The target is CcgAII, a protein from Enterobacterales, and the chain modelled here may be only one of its domains. Its sequence is: METFDTDKFRSELDILSRKIMPGCGLVFELYQRRLSAAIDNFVAGLPEEQQTLAFELARQEFDYRSAEEITDEIRRDTENGYCCHGLDRNCCPLGCGDLDQY

The binder is a minibinder of 83 residues, built largely from helices. The starting sequence, which serves as the first baseline, is: SSEADKIARAIVKELEKNGVSNVSASEMKEVLKNARPGMSKKQMKRFLKFFLLQKGAKHSAATAALKSIDPEEIAKAYVKALQ

Predicted starting complex, target first:
């Protein structure tokens, strides 16, 4: 009986994370989007019975969110008045002084 | 300022307790200066986590270290360091 090897999975995701980091600067949202897409592809190659556990670990430890979830979170943050780095230059961090919501 | 130095050293000390030992107080001050005033507590925590990962911290170590640091205290320290 083969069980899901979480340590091996963590090691593989760490490799993906390390490959993606250099292109993202300090922009977490870009990193999250790119890593989550890579995780989608990687998990699609796993046995179907392991995929739910794989996604749950990725959410807990690698900030995984689906592309739809990322889009929804950005939309909600924007509606609540937070700046969204790398997505709206008029909401750019140095210009956020116009948003006196805090 | 000496207040910013104290805060940076305290954060680095807390990081070291959680196995994140490759960040100096000088580097911590520099990254906190780059944190933006429009960031929420969630965004600040993610910003700092991503910085720690870029410095070579393991994902589990970075996650654990930031659980031990109150995001509200980090935000207060950032505001004080800019004043």
């Amino acid at each position: 009986m083969e069980t899901f090897d979480t340590d091996k999975f963590r090691s593989e995701l760490d490799i993906l994370s390390r490959k993606i980091m250099p292109g993202c600067g300090l922009v977490f949202e870009l990193y999250q989007r790119r890593l989550s897409a890579a995780i989608d592809n990687f998990v699609a190659g796993l046995p179907e019975e392991q995929q739910t556990l794989a996604f749950e670990l990725a959410r807990q430890e690698f900030d995984y969110r689906s592309a739809e979830e990322i889009t929804d979170e950005i939309r909600r943050d924007t509606e609540n008045g937070y700046c969204c780095h790398g997505l709206d230059r008029n909401c750019c961090p140095l210009g956020c002084g116009d948003l006196d919501q805090y | 300022s000496s207040e910013a130095d104290k805060i940076a050293r305290a954060i680095v000390k807390e990081l070291e307790k959680n196995g994140v030992s490759n960040v100096s107080a000088s580097e911590m001050k520099e990254v906190l200066k780059n944190a933006r005033p429009g960031m929420s507590k969630k965004q600040m925590k993610r910003f700092l986590k991503f910085f720690l990962l870029q410095k070579g911290a393991k994902h589990s170590a970075a996650t654990a270290a930031l659980k031990s640091i109150d995001p509200e205290e980090i935000a207060k320290a950032y505001v004080k360091a800019l004043q």

The site on the target combines a greasy patch with a scatter of charge. Met21, Leu26, Val27, Phe28 and Tyr31 supply the hydrophobic and aromatic surface, while Asp14, Asp63 and Glu73 are acidic. The binder's helix 3 covers most of this ground. Its Phe50 sits among Cys24, Leu26, Val27, Phe28 and Tyr31 of the target, its Lys42 and Arg46 form salt bridges with the target's Glu73, and its Lys49 pairs with the target's Asp63. On helix 4, binder His59 hydrogen-bonds to the target's Asp14, Ser17 and Tyr31. Structures and outcomes alike are computed, not measured: each verdict on binding is a prediction that rests on a modelled interface.

The first step combines three substitutions in the binder, arginine 36 to methionine, lysine 49 to glutamate and leucine 53 to glutamate, and is predicted to weaken binding to the target greatly. The baseline stays. Lys49 pairs with the target's Asp63, and Leu53 rests against the target's Met21; Arg36 has no steady contact. The variant yields no trustworthy placement, so its new contacts cannot be read. Glutamate at 49 probably repels Asp63, though the three changes are not separated.

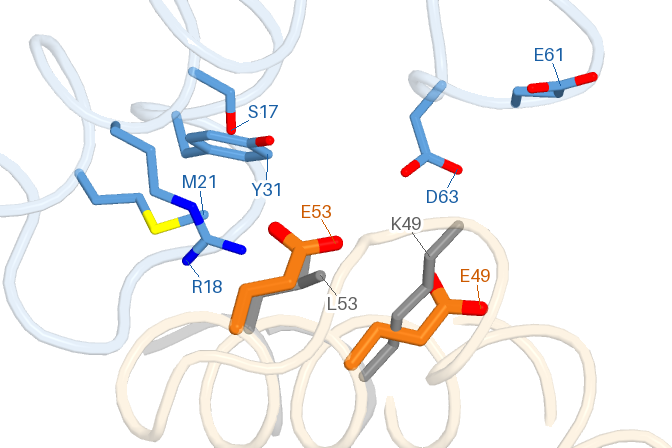
Leucine 53 to glutamate and lysine 49 to glutamate near the target's Met21, Tyr31 and Asp63, with the old side chains gray, the new ones orange and the target's residues blue. Throughout, dashed lines are the polar contacts of just the one model drawn; the text goes by what most predictions agree on, which may be fewer bonds.

The next step takes arginine 36 to serine, serine 40 to tyrosine and arginine 46 to leucine; this variant is predicted to bind the target far less tightly than the baseline, which is kept. Ser40, in a loop, touches the target's Tyr82, while Arg46 lies against the target's Phe28 and pairs with Glu73. Again the model finds no reliable pose. Leucine cannot replace the charge of Arg46, which may contribute to the loss.

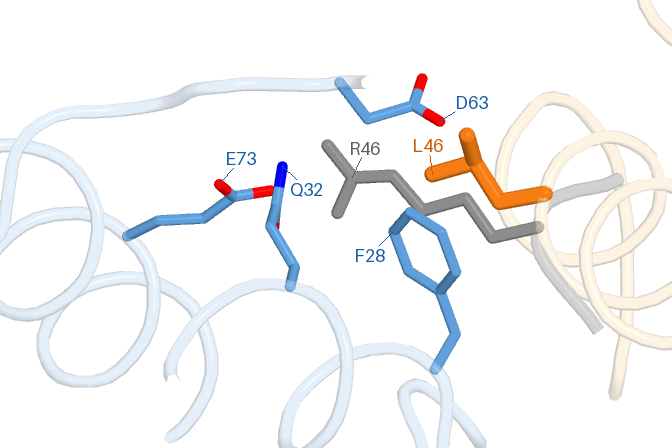
Arginine 46 to leucine near the target's Phe28 and Glu73.

With proline 37 to glutamate, serine 40 to methionine and leucine 53 to phenylalanine, the model expects a much weaker interface with the target, and the baseline is unchanged. Pro37 has no steady contact, but Ser40 touches the target's Tyr82 and Leu53 the target's Met21. The pose is once more too uncertain to interpret. Phenylalanine is bulkier than leucine and may fit poorly at 53, but the companion changes could matter as much.

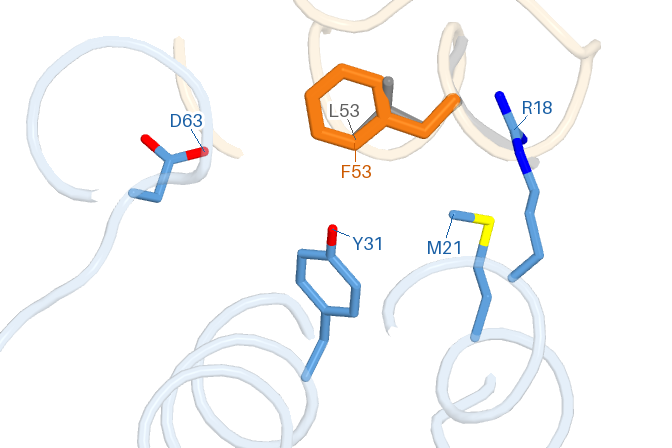
Leucine 53 to phenylalanine near the target's Arg18, Met21 and Tyr31.

A single substitution follows on helix 3: phenylalanine 50 to leucine, predicted to strengthen binding to the target. It becomes the new baseline. Leu50 gives up the old contact with the target's Cys24 but keeps Leu26, Val27, Phe28 and Tyr31. Nearby, binder Lys49 now also lies against the target's Asp63, and binder Gln54 reaches Met21. The smaller hydrophobic side chain seems to suit this patch better.

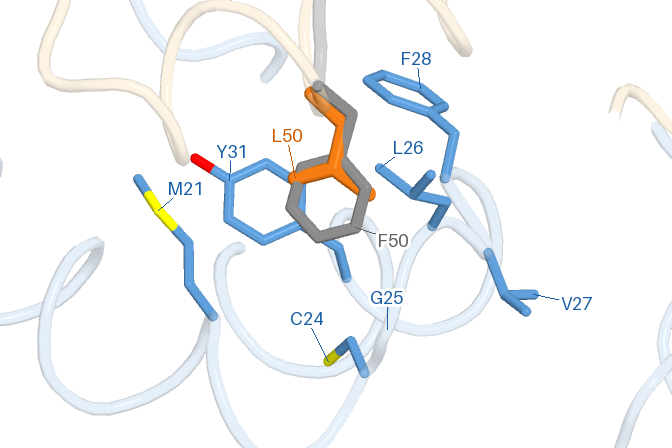
Phenylalanine 50 to leucine near the target's Leu26, Val27, Phe28 and Tyr31.

Arginine 36 to proline, glutamine 43 to arginine and phenylalanine 47 to arginine come next, and the combined variant is predicted to bind the target more tightly than the baseline, which it replaces. On helix 3, Gln43 has a hydrogen bond to the target's Asp77; Arg43 forms salt bridges with both Glu29 and Asp77. Arg47 keeps the contact Phe47 had with the target's Leu26, whereas Pro36 loses a contact with Pro93. The pose also shifts. A positive charge at 43 plausibly helps beside two acids, but the gain belongs to the set.

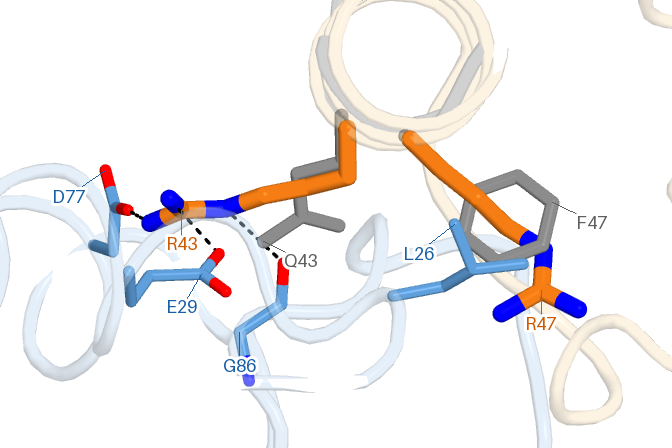
Glutamine 43 to arginine and phenylalanine 47 to arginine near the target's Leu26, Glu29 and Asp77.

For leucine 15 to alanine, proline 36 to leucine and arginine 43 to histidine, the model predicts a weaker interface with the target, and the baseline holds. Positions 15 and 36 have no steady contact before or after. His43 retains a hydrogen bond to the target's Asp77 but loses the salt bridge with Glu29. The likeliest reason is histidine's weaker positive charge, although the pose moves as well.

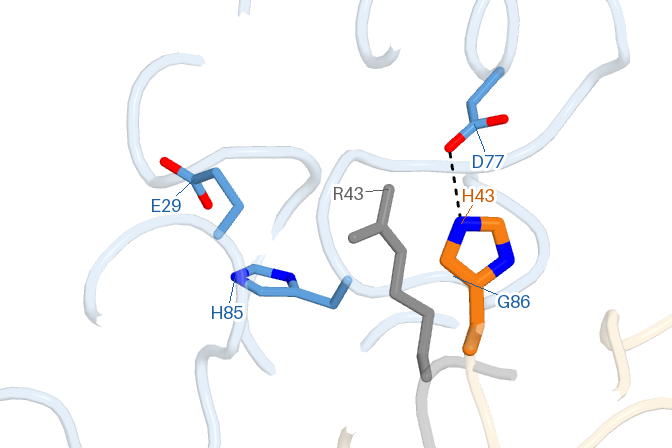
Arginine 43 to histidine near the target's Glu29, Asp77 and Gly86.

Lysine 42 to glutamate, arginine 43 to methionine and leucine 53 to phenylalanine are then combined, a set predicted to weaken binding to the target severely. It is not carried forward. Glu42 loses the salt bridge with the target's Glu73, and Met43 loses those with Glu29 and Asp77, leaving only contact with Gly86. Phe53 still meets Met21 and adds Tyr31. Removing positive charge opposite these acids probably costs more than Phe53 returns.

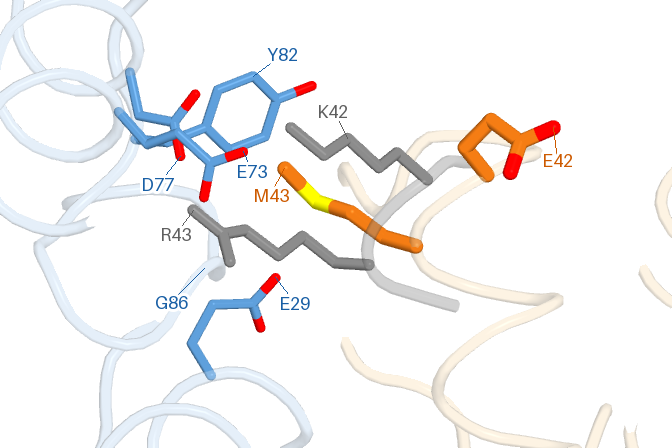
Arginine 43 to methionine and lysine 42 to glutamate near the target's Glu29, Glu73 and Asp77.

The variant with valine 31 to isoleucine, arginine 46 to lysine and arginine 47 to tyrosine is predicted to bind the target far less tightly than the baseline, which remains. Ile31, on helix 2, rests more firmly on the target's Leu26, and Tyr47 keeps its contact there. Lys46 stays against Phe28 but trades its partner Glu73 for Asp63. These modest changes do not account for so large a loss.

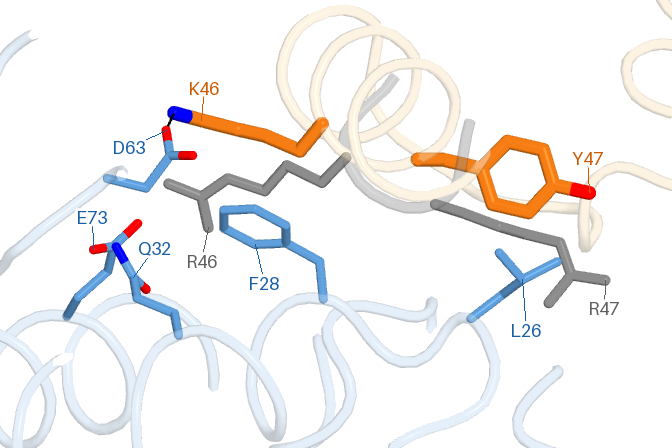
Arginine 46 to lysine and arginine 47 to tyrosine near the target's Leu26, Phe28 and Glu73.

Leucine 50 to glutamate, made alone, weakens the modelled interface with the target greatly, so the baseline stands. Leu50 touches the target's Leu26, Phe28 and Tyr31; Glu50 keeps only Leu26. Binder Arg46 gains a salt bridge with the target's Glu29 as the pose shifts, yet this does not compensate. A charged side chain appears ill suited to the greasy patch.

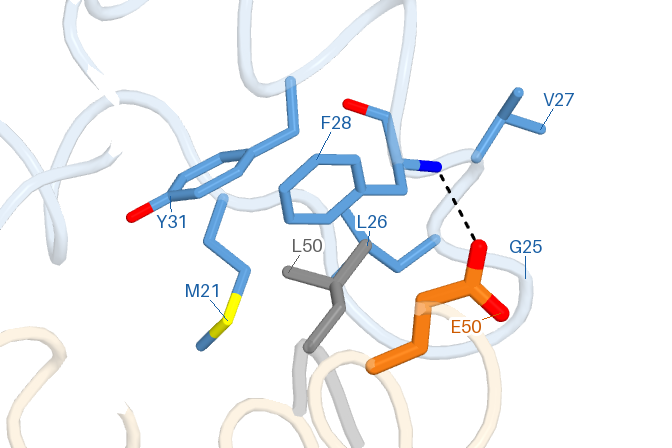
Leucine 50 to glutamate near the target's Leu26, Phe28 and Tyr31.

Another lone change, phenylalanine 51 to valine on helix 3, is predicted to weaken binding to the target. The baseline is retained. Phe51 only grazes the target's Leu26, while Val51 makes a fuller contact with it. The contacts therefore offer no explanation for the loss.

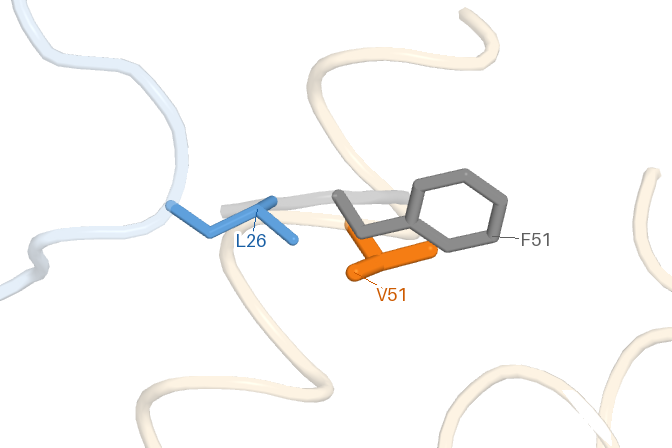
Phenylalanine 51 to valine near the target's Leu26.

With arginine 46 to glutamine, leucine 53 to glutamine and glutamine 54 to leucine, the variant is predicted to bind the target much less tightly than the baseline, which is kept. Gln46 still touches the target's Phe28 but loses the salt bridge with Glu73. Leu54 gains Leu26 but gives up the side-chain hydrogen bond to Gly25's backbone, and Gln53 still reaches Met21. Lost charge and polarity at 46 and 54 may contribute, though no single change can be blamed.

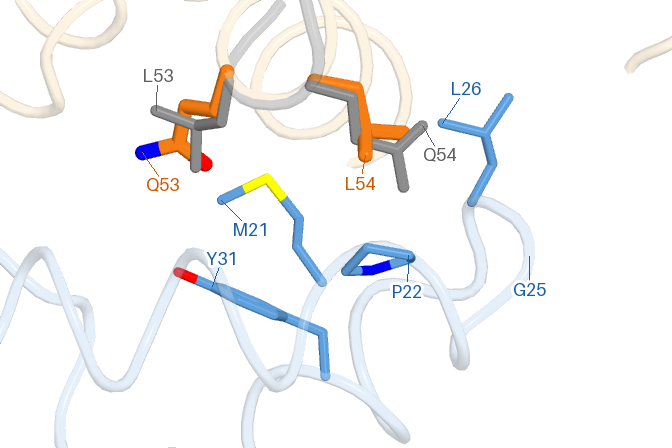
Glutamine 54 to leucine and leucine 53 to glutamine near the target's Met21, Gly25 and Leu26.

Methionine 39 to isoleucine, lysine 49 to glutamate and phenylalanine 51 to leucine together give an interface with the target that the model rates weaker, and the baseline does not change. Ile39 loses contact with the target's Leu87, and Leu51 merely grazes Leu26, as Phe51 does. Glu49 now faces Asp63 with like charge where Lys49 had a salt bridge. That repulsion is a plausible, but not isolated, cause.

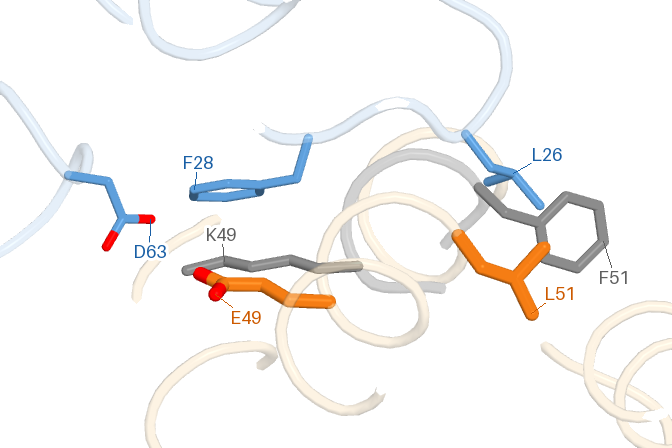
Lysine 49 to glutamate and phenylalanine 51 to leucine near the target's Leu26 and Asp63.

On helix 4, threonine 63 to lysine is tried alone and is predicted to leave binding to the target about as it is. The baseline is kept. Thr63 has no steady contact, whereas Lys63 hydrogen-bonds to the backbone of the target's Gln60. A backbone hydrogen bond between binder Gly38 and the target's Asp88 disappears, perhaps offsetting the gain.

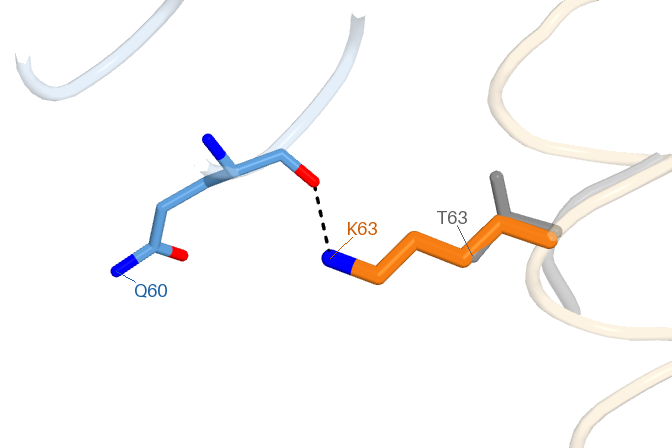
Threonine 63 to lysine near the target's Gln60.

Arginine 43 to histidine, leucine 50 to tyrosine and phenylalanine 51 to tryptophan make a variant predicted to bind the target far less tightly than the baseline, which stays. Tyr50 keeps its hydrophobic neighbours, adds Met21, and hydrogen-bonds to Gly25's backbone. His43, however, scarcely meets the target's Glu29 and Asp77, and Trp51 has no steady contact. Loss of the strong charge at 43 may outweigh the contacts gained at 50.

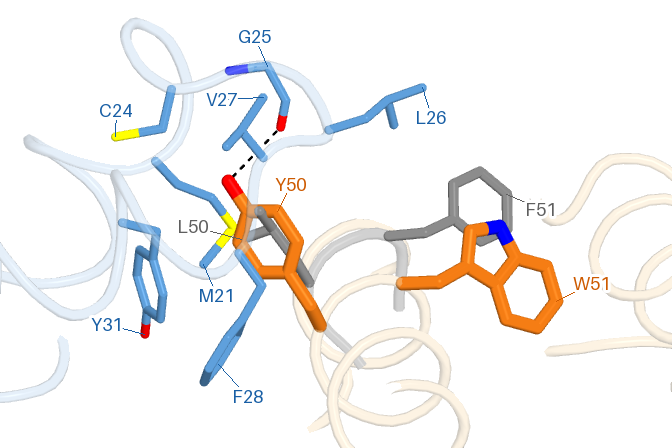
Leucine 50 to tyrosine and phenylalanine 51 to tryptophan near the target's Met21, Gly25, Leu26 and Tyr31.

The following step changes lysine 29 to leucine, lysine 45 to methionine and alanine 61 to serine, and the model predicts a stronger interface with the target. This set becomes the new baseline. None of the three positions, on helices 2, 3 and 4, has a steady target contact before or after, and the Gly38 hydrogen bond to the target's Asp88 is lost. The contacts do not explain the improvement.

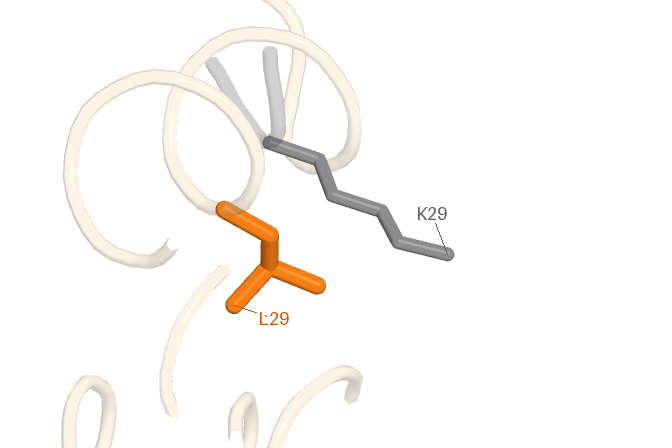
Lysine 29 to leucine, with no target residue close enough to be drawn.

Arginine 47 to glutamate, leucine 50 to alanine and glutamine 54 to serine are predicted to weaken binding to the target greatly when combined, and the baseline remains. Glu47 loses the target's Leu26. Ala50 and Ser54 only brush Met21 and Leu26, so Phe28, Tyr31 and the hydrogen bond to Gly25's backbone are gone. The shorter side chains at 50 and 54 probably leave the patch poorly covered.

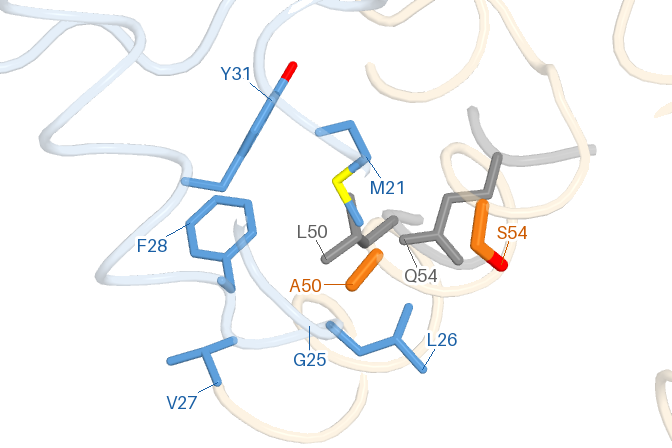
Leucine 50 to alanine and glutamine 54 to serine near the target's Met21, Gly25, Leu26 and Tyr31.

The variant carrying proline 37 to phenylalanine, glutamine 54 to phenylalanine and histidine 59 to tryptophan is predicted to bind the target far less tightly than the baseline, which is unchanged. Trp59 lies against the target's Tyr31, Glu61 and Phe62 but loses hydrogen bonds to Asp14, Ser17 and Tyr31. Phe54 likewise loses the bond to Gly25's backbone. Greasy bulk seems a poor exchange for these polar contacts.

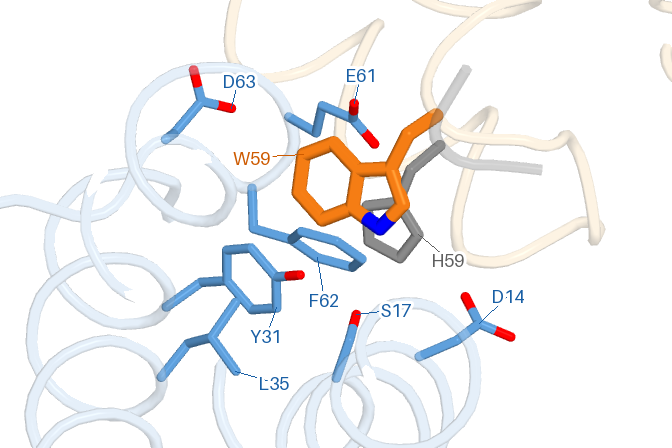
Histidine 59 to tryptophan near the target's Asp14, Ser17, Tyr31 and Phe62.

When proline 36 to asparagine, leucine 53 to alanine and histidine 59 to tyrosine are combined, the model predicts a weaker interface with the target, and the baseline holds. Ala53 keeps Met21 but loses Tyr31. Tyr59 gains a hydrogen bond to the target's Asp63 in place of those to Asp14, Ser17 and Tyr31. The smaller side chain at 53 and the lost polar contacts at 59 may both matter.

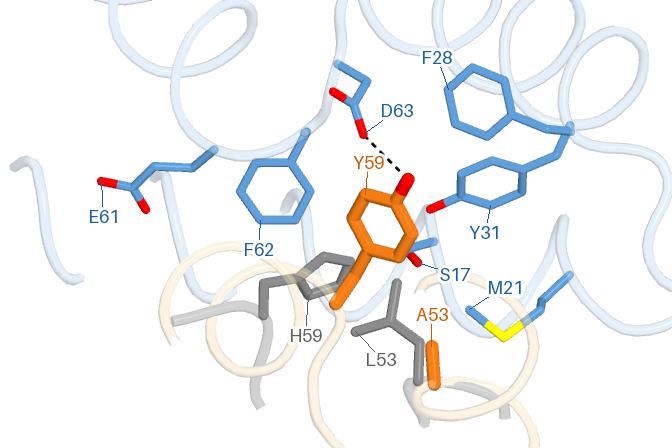
Histidine 59 to tyrosine and leucine 53 to alanine near the target's Ser17, Met21, Tyr31 and Asp63.

Proline 36 to glycine, arginine 47 to methionine and leucine 53 to methionine are together predicted to weaken binding to the target, so the baseline stays. Met53 preserves the contacts with the target's Met21 and Tyr31, as well as the backbone hydrogen bond to Arg18. Met47 only skims Leu26, where Arg47 makes a fuller contact. That loss may contribute, but the contacts do not settle the matter.

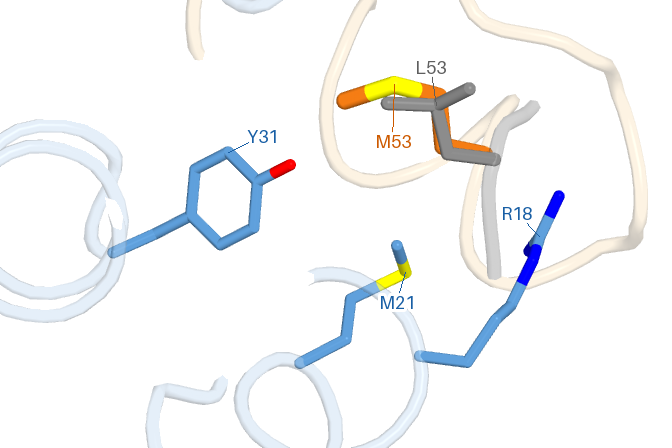
Leucine 53 to methionine near the target's Arg18, Met21 and Tyr31.

The best design is therefore the baseline set by the step that introduced Leu29, Met45 and Ser61, with Leu50, Pro36, Arg43 and Arg47 inherited from earlier steps. It is predicted to bind far better than the starting design, and its sequence is: SSEADKIARAIVKELEKNGVSNVSASEMLEVLKNAPPGMSKKRMMRRLKLFLLQKGAKHSSATAALKSIDPEEIAKAYVKALQ

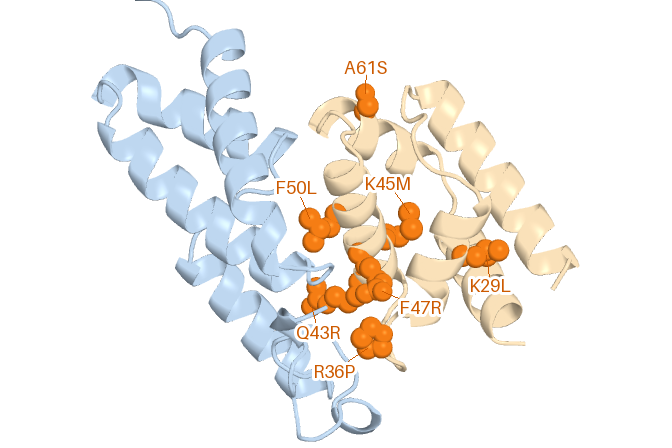
The whole final complex, with the target pale blue, the binder pale orange and the side chains that differ from the start shown as orange spheres.

The predictions favor a binder whose helix 3 sets a hydrophobic core within a ring of positive charge. Position 50 carries the clearest lesson: leucine improves on phenylalanine and glutamate is strongly disfavored, both as single changes, while alanine and tyrosine fare badly only in company. Leucine also looks best at 53, against the target's Met21 and Tyr31, though every alternative there comes with other changes. Positive side chains suit 42, 43, 46 and 49, opposite the target's Glu73, Glu29 and Asp63; sets that remove or reverse these charges all do worse. Even lysine for arginine at 46 appears in a losing set, so charge alone may not suffice. Arg47 covers Leu26, and Gln54 and His59 supply polar contacts that their tested replacements do not reproduce, again without isolated proof. Phenylalanine is worth keeping at 51, for reasons the contacts do not show. What to avoid is acid facing acid, charge in the greasy patch, and bulk that costs hydrogen bonds. Positions away from the interface deserve attention too, since one set of changes there is predicted to help.